The starting design is an antibody Fv that sits across the strands of a DUF4440 domain-containing protein from Gammaproteobacteria.

Target sequence: MSDLSDIKKTREHWYTAYFQGDTDVLQKIEASDFYVTSPKGKEDRVTRYDTIKQAMEKGKWFKTSITLEEDALEYLLNDRKAMVLGHGRTIENGAPLLEMAFEEKWVKSKSGWQVQALHLNKVS

Starting design: VH: EVQLVESGGGVVQPGGSLRLSCVASGFTVRRSDMNWVRQAPGKGLEWVAFVESGNKGQYYAESVRGRFTISRDDSKNTVFLQMDSLRPEDTAIYYCAKAKVFGFSADDDFHFIHWGQGTLVTVSS VL: QSALTQPASVSGSPGQSITISCTGTSSEIGDDNSMSWYRQHPGEAPKAIIFDNEFRVSGISNRFSGSKFGNTASLTISGLQAEDEADYYCAAGATKKTALFGGGTKVTVL

The predicted pose of the binder on its target:
Amino acid sequence: MSDLSDIKKTREHWYTAYFQGDTDVLQKIEASDFYVTSPKGKEDRVTRYDTIKQAMEKGKWFKTSITLEEDALEYLLNDRKAMVLGHGRTIENGAPLLEMAFEEKWVKSKSGWQVQALHLNKVS
Amino acid sequence: EVQLVESGGGVVQPGGSLRLSCVASGFTVRRSDMNWVRQAPGKGLEWVAFVESGNKGQYYAESVRGRFTISRDDSKNTVFLQMDSLRPEDTAIYYCAKAKVFGFSADDDFHFIHWGQGTLVTVSS
Amino acid sequence: QSALTQPASVSGSPGQSITISCTGTSSEIGDDNSMSWYRQHPGEAPKAIIFDNEFRVSGISNRFSGSKFGNTASLTISGLQAEDEADYYCAAGATKKTALFGGGTKVTVL
């Protein structure tokens, strides 16, 4: 089983858990020091999970009609770390909502590969 | 599958002009930093020029500045290199190369992830 | 425009490890710059092998590894095989928005 294959599989679980609002699964995949940066600023793991939980309680988390498209995916790795780079957009009812360039930083832990950071920038 | 296909090479006299084309598939040229890299016969690789993603700038090696112009046509997913005032030392295989996706640093990120097979330019009298 | 400094050639026997150095100034290779490595088999286009000093491009064998210390980047090939016989180039930014390759290293498998 290759590191690349493990990252791709874990990454699929990561996106599924995020769109489902499953913070228990996210907590297993995201490193303890996980954070997101975007044009809106930096969000740590605690804030991210609180936001998801509150939105789920109010029924305002992602609709089932929202999907993610990616292109230009590039995987870079060594034995301890990896990066996944690309462009992503969310699609609602066949129309793109938001398009971003992204960089994911992954680290290998005792329990497997975890995502340590997600960096998002607007696509010009 | 990403592919880059260069064309437009040939034989030209010193002082002449050529226009190289690089047709891309499998990704969008507008969203990528696109480069030309050349290799003279029996020599190493030399970076020539790049055009930034979006409507940003064009940059050139000192050896070609003022003589070469990089450009792109996003509707055709194509990058061009206009070469004017050609010299014998411009004789080389010219490669089109895509830089990797640039996530969060504006530092020197010249990482050429995909390359074409090249097109030969010969400048001789 | 100068090239980054690489040895002209490096050789090794099958199964051995070899290391190719790439040396430049602090502005070319120092803490602020990240290095890439390319392999070129005879008659072929270059192929990316290492980005950001130490990361293999997907599909590249884990026998290839990269590192950087001070003003020197290194590419190491372990378990040397016949298909590793090729020319190898390092690259970095030379100034804002410009790039520089090393002079190239021919690897010979004995």

Light-chain CDR-L2 runs along target Tyr75 to Asp79, pairing backbone to backbone. Heavy-chain CDR-H3 covers target Glu74 and Leu85 and reaches Glu103, while CDR-H1 meets His87, Glu99 and the target's C-terminus. Numbering is sequential along each chain. All structures here are computed, and the binding effects are estimates that no experiment has checked.

## Round 1

Heavy-chain Phe104 rests against target Glu103 and His119. What does Phe104 to Asp do?

The variant ranks lower than the start, with no reliable placement on the target. Losing the ring and putting a negative charge near Glu103 probably both hurt.

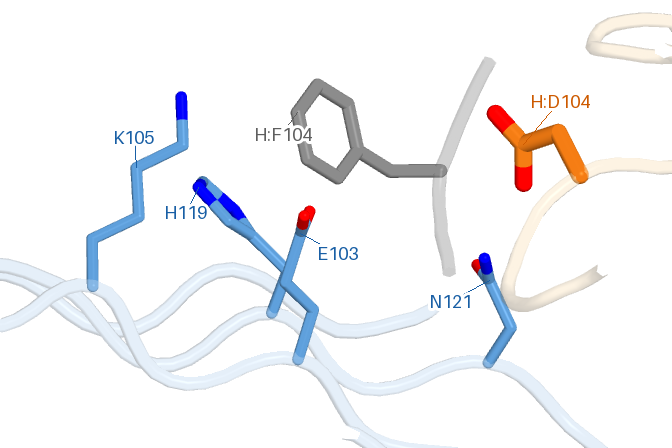
Heavy-chain Phe104 to Asp, overlaid on the earlier pose near target Glu103 and His119, with the old side chain gray, the new one orange and target residues blue. In every panel, a dashed line is a polar contact in that particular model; a bond that most other predictions lack is treated as absent in the text.

## Round 2

Light-chain Val57 touches target Leu76. How does Val57 to Ala fare?

It ranks far lower, and its position on the target becomes uncertain. Alanine is likely too short to cover Leu76, a hydrophobic side chain also contacted by light-chain Phe51 and Phe55.

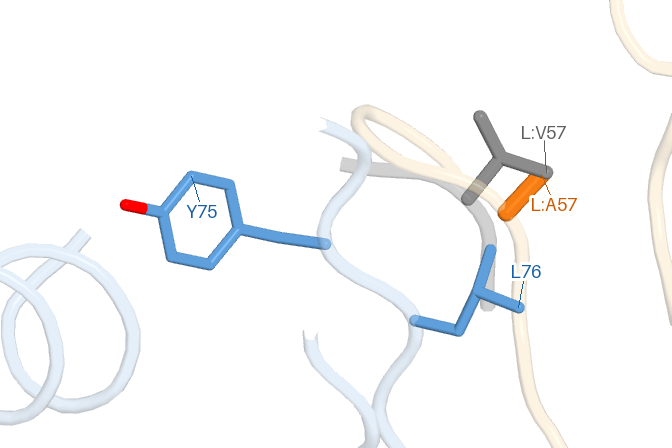
Light-chain Val57 to Ala beside target Tyr75 and Leu76.

## Round 3

Heavy-chain Lys98 forms a salt bridge with target Glu74. What follows from Lys98 to Arg?

Predicted binding is reduced, and no dependable pose emerges. The charge is preserved, so arginine's bulkier tip may fit poorly at the base of CDR-H3.

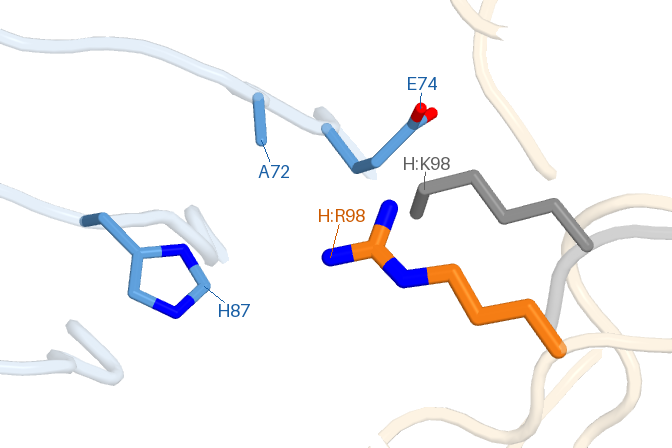
Heavy-chain Lys98 to Arg near target Ala72, Glu74 and His87.

## Round 4

Light-chain Ser58 lies against target Tyr75 and shares a backbone hydrogen bond with it. What about Ser58 to Glu?

This variant is predicted to bind far more tightly and becomes the running best. Glutamate keeps both interactions and reaches a target helix, touching Leu4 and forming a salt bridge with Lys8. Its length and charge seem to extend the interface without disturbing the backbone pairing.

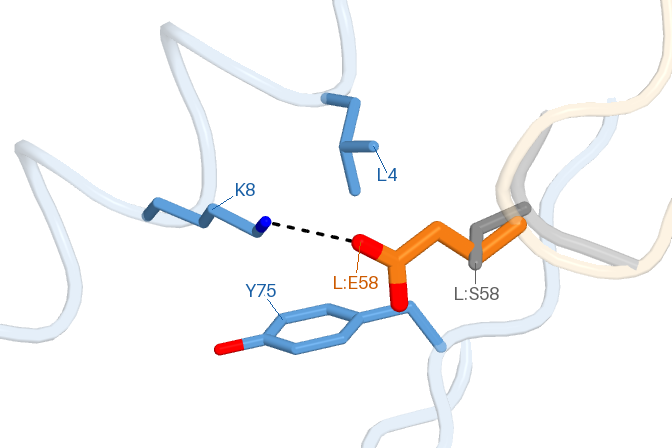
Light-chain Ser58 to Glu with target Leu4, Lys8 and Tyr75.

## Round 5

Light-chain Phe55 spreads over target Leu76, Leu77, Asn78, Lys81 and Met83. How does Phe55 to Ser compare with the running best?

It underperforms badly in silico and cannot be placed with confidence. A small polar side chain presumably leaves this largely hydrophobic patch uncovered.

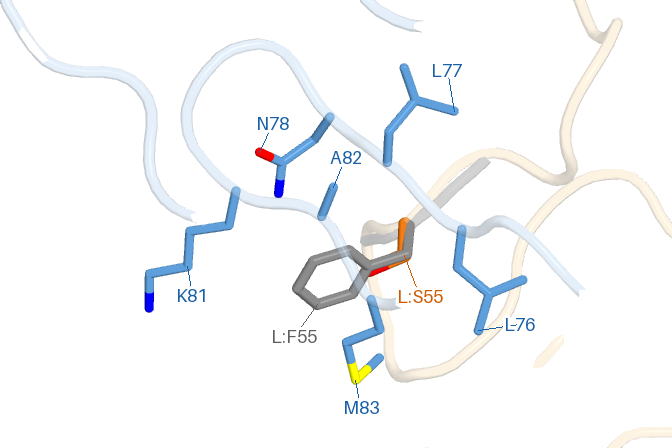
Light-chain Phe55 to Ser, overlaid on the earlier pose near target Leu76, Leu77, Lys81 and Met83.

## Round 6

In the running best, heavy-chain Arg30 only grazes target Ser124. Does Arg30 to Ser matter?

Predicted binding is essentially unchanged, and the mutation is not kept. Serine makes no lasting contact, suggesting that the touch at the target's tail contributes little.

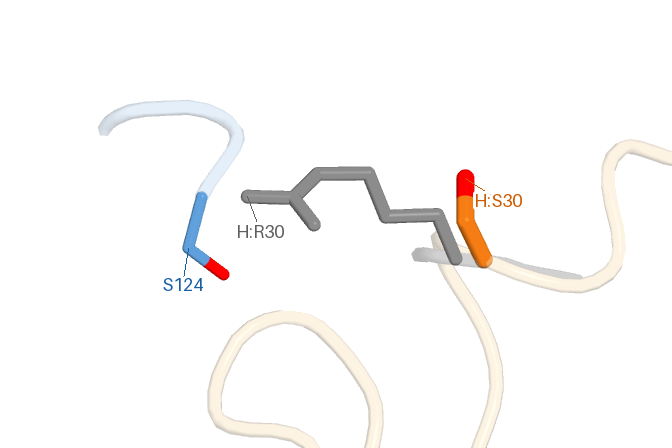
Heavy-chain Arg30 to Ser near target Ser124.

## Round 7

Heavy-chain Ser105 hydrogen-bonds to target Lys105. What happens with Ser105 to Tyr?

The design ranks lower. Tyrosine loses that bond and merely brushes target Glu103 and His119, while heavy-chain Phe104 comes away from Glu103. The bulky ring may displace its neighbour while offering little in return.

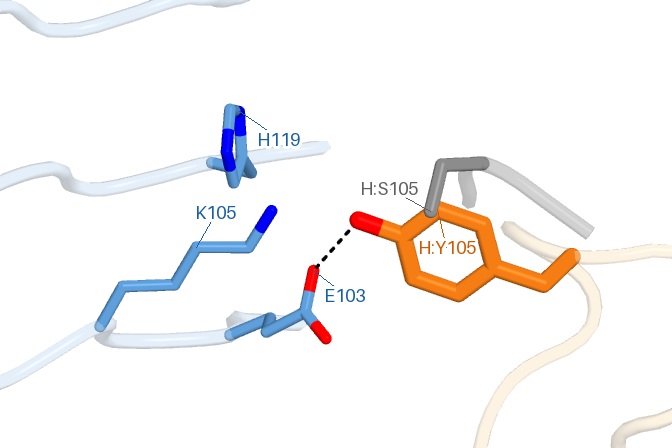
Heavy-chain Ser105 to Tyr near target Glu103, Lys105 and His119, with the old binder overlaid on the new pose.

## Round 8

Heavy-chain Phe27 makes glancing contact with target Asp71 and Ala72. What is the effect of Phe27 to Met?

The variant is predicted to bind more weakly. Methionine holds no stable contact, and heavy-chain Arg31 loses a salt bridge with target Asp71. Light-chain Phe55 also leaves target Asn78, although light-chain Glu54 gains a salt bridge with Lys81. The ring may help shape CDR-H1, which would explain an effect beyond its own contacts.

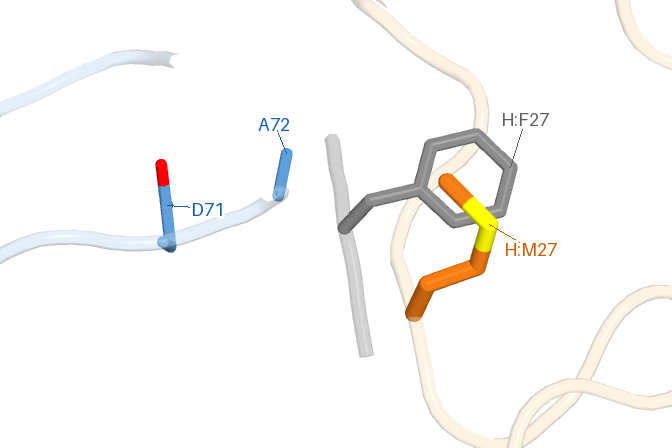
Heavy-chain Phe27 to Met near target Asp71 and Ala72.

## Round 9

Light-chain Phe55 still covers target Leu76, Leu77, Asn78, Lys81 and Met83. Where does Phe55 to Leu land?

It outperforms the running best in silico and replaces it. Leucine covers the same patch apart from Asn78, and light-chain Glu54 gains a backbone hydrogen bond to Asn78 and a salt bridge with Lys81. Meanwhile, light-chain Arg56 loses its salt bridge with target Asp79, and heavy-chain Val101 leaves Leu85 and His87. Taken with the serine result, this suggests that the site needs hydrophobic bulk but not a ring, and leucine may let the loop settle better.

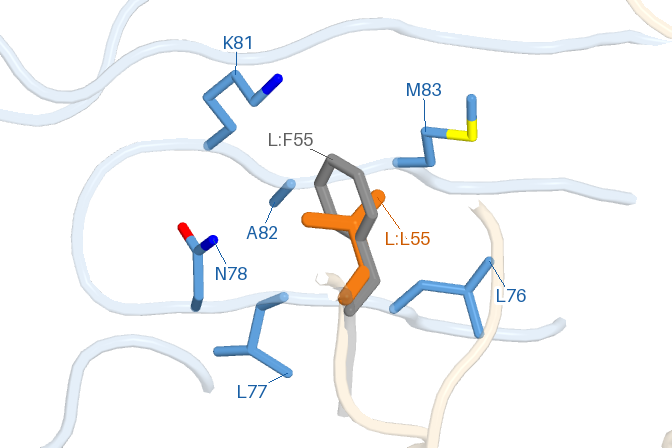
Light-chain Phe55 to Leu among target Leu76, Leu77, Asn78, Lys81 and Met83.

## Round 10

Heavy-chain Phe104 now leans on target Asn121. What does Phe104 to Tyr bring?

The two designs rank about level, so phenylalanine stays. Tyrosine lies against target Thr37 and His119 instead, while heavy-chain Lys100 and Val101 pick up Leu85 and His87, respectively. Either ring seems adequate here, unlike aspartate.

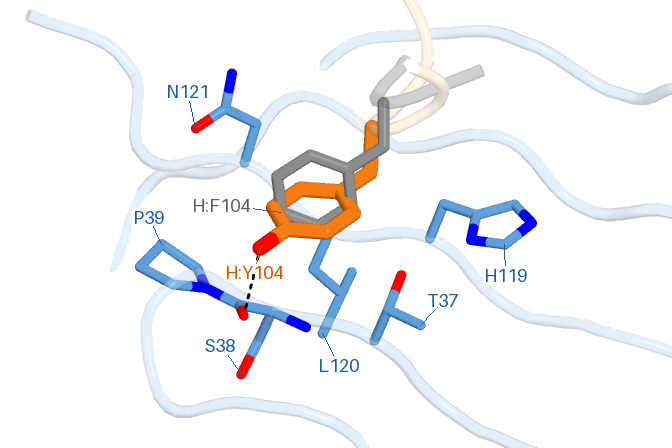
Heavy-chain Phe104 to Tyr near target Thr37, His119 and Asn121.

## Round 11

Light-chain Glu58 touches target Leu4, pairs with the Tyr75 backbone and forms a salt bridge with Lys8. How does Glu58 to Trp perform?

Predicted binding is sharply reduced, and the pose is unresolved. Tryptophan cannot make the salt bridge, and its bulk may also disrupt the backbone pairing that serine and glutamate both allow.

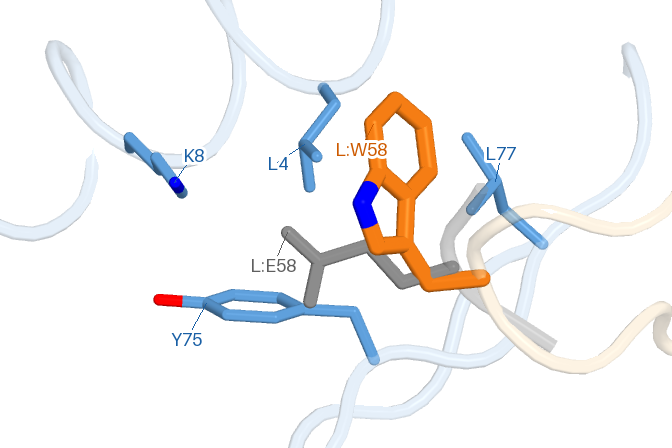
Light-chain Glu58 to Trp near target Leu4, Lys8, Tyr75 and Leu77.

## Round 12

Heavy-chain Lys98 retains its salt bridge with target Glu74. What comes of reversing the charge with Lys98 to Asp?

The ranking hardly moves, and lysine is retained. Aspartate makes no persistent contact, and heavy-chain Val101 loses its backbone hydrogen bond to Glu74. However, heavy-chain His114 now hydrogen-bonds to Glu74, and heavy-chain Lys100 and Phe102 meet target Leu85. These gains may compensate, making the salt bridge replaceable and pointing to fit as arginine's problem.

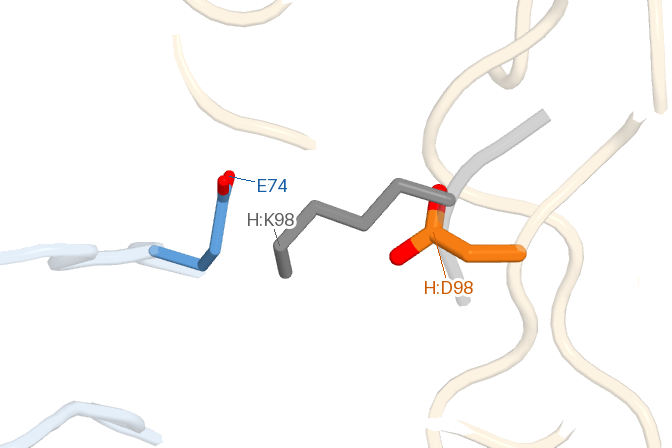
Heavy-chain Lys98 to Asp near target Glu74.

## Round 13

Heavy-chain Ala106 has no regular contact with the target. Does Ala106 to Leu make a difference?

Predicted binding stays about the same, and alanine remains. Leucine just skims target Glu103, a charged residue that probably offers it little hydrophobic surface.

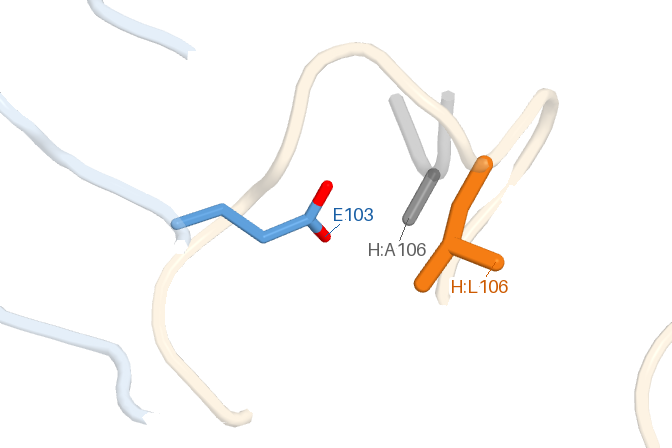
Heavy-chain Ala106 to Leu near target Glu103.

## Round 14

Heavy-chain Ser105 no longer holds a target contact in the running best. What does Ser105 to Lys change?

The variant ranks much the same and is set aside. Lysine also stays clear of the target, though heavy-chain Lys100 and Val101 gain contacts with target Leu85 and His87, respectively. A flexible chain may be easier to accommodate here than tyrosine's ring.

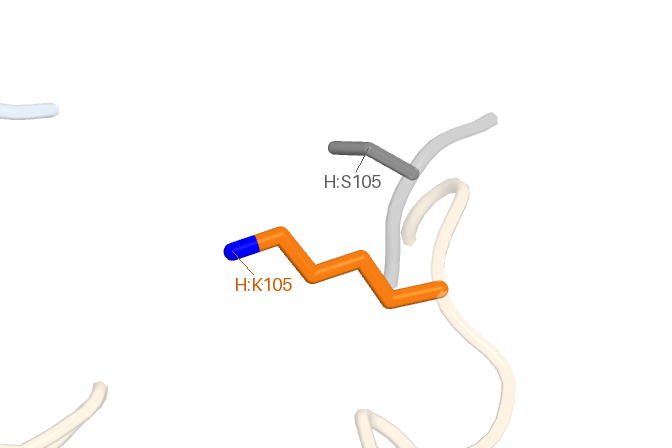
Heavy-chain Ser105 to Lys, with the old binder overlaid on the new pose and no target residue close enough to draw.

## Round 15

Heavy-chain Asp109 makes no sustained contact with the target. What results from Asp109 to Arg?

Predicted binding is improved, giving a new running best. Arginine does not engage the target either, but heavy-chain Lys100 meets target Leu85, and Val101 meets Leu85 and His87. Similar gains accompanied neutral mutations, so contacts alone do not explain the result. The charge reversal might reshape the acidic CDR-H3 or ease its repulsion from nearby target glutamates.

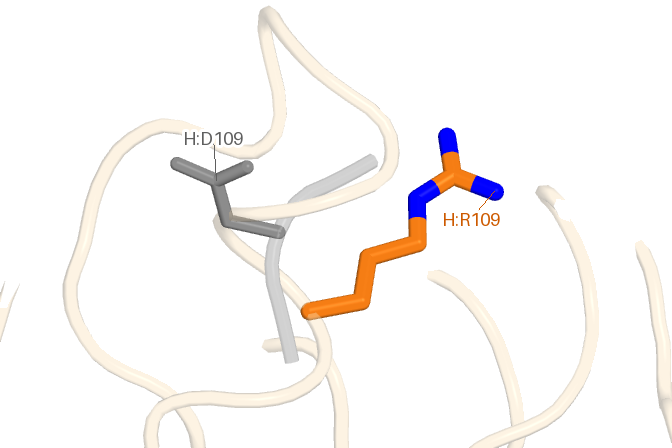
Heavy-chain Asp109 to Arg, with no target residue close enough to draw.

## Round 16

Heavy-chain Arg31 forms salt bridges with target Asp71 and Glu99, touches His87 and Val123, and sits near the like-charged Arg89. How does Arg31 to Asn compare?

It ranks about equally, and arginine stays. Asparagine rests against His87, makes a backbone hydrogen bond with it and hydrogen-bonds to Glu99. These bonds, plus relief from Arg89 repulsion, may offset the lost salt bridges.

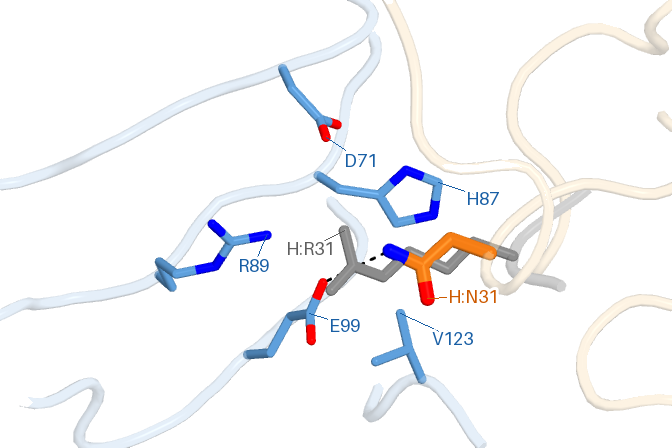
Heavy-chain Arg31 to Asn among target Asp71, His87, Arg89, Glu99 and Val123.

## What the predictions favor

The best design overall comes from round 15 and carries light-chain Ser58 to Glu, light-chain Phe55 to Leu and heavy-chain Asp109 to Arg. It ranks far higher than the start, with a confidently modelled interface.

Final design: VH: EVQLVESGGGVVQPGGSLRLSCVASGFTVRRSDMNWVRQAPGKGLEWVAFVESGNKGQYYAESVRGRFTISRDDSKNTVFLQMDSLRPEDTAIYYCAKAKVFGFSADDRFHFIHWGQGTLVTVSS VL: QSALTQPASVSGSPGQSITISCTGTSSEIGDDNSMSWYRQHPGEAPKAIIFDNELRVEGISNRFSGSKFGNTASLTISGLQAEDEADYYCAAGATKKTALFGGGTKVTVL

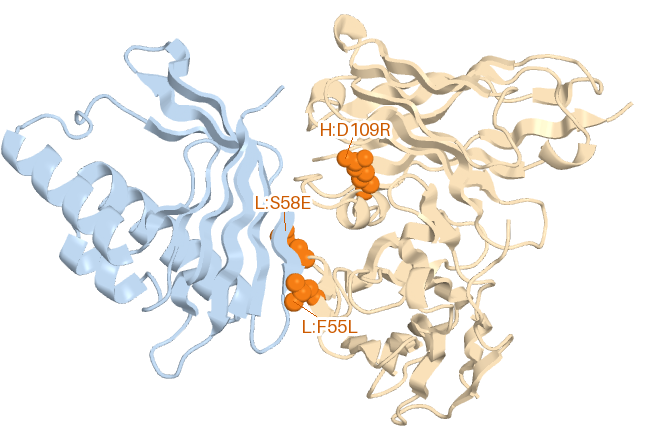
The final complex, with the target pale blue, the binder pale orange and side chains that differ from the start as orange spheres.

The predictions depend most on CDR-L2 lying along target Tyr75 to Leu77. They favor leucine at light-chain 55 over the Leu76 and Met83 patch, valine at 57 against Leu76, and glutamate at 58 reaching Lys8, with the backbone pairing intact. Cutting 55 to serine, shortening 57 to alanine or enlarging 58 to tryptophan is heavily penalized.

On the heavy chain, Val101 lies over target Glu74, Leu85 and His87, though it was never varied. The predictions favor an aromatic ring at 104, phenylalanine at 27 and arginine at 109, the last apparently acting indirectly. Positions 30, 31 and 106 tolerate the substitutions tried, and the salt bridges from 31 and 98 appear replaceable by other contacts. The heavy-chain changes to avoid are methionine at 27, arginine at 98, aspartate at 104 and tyrosine at 105.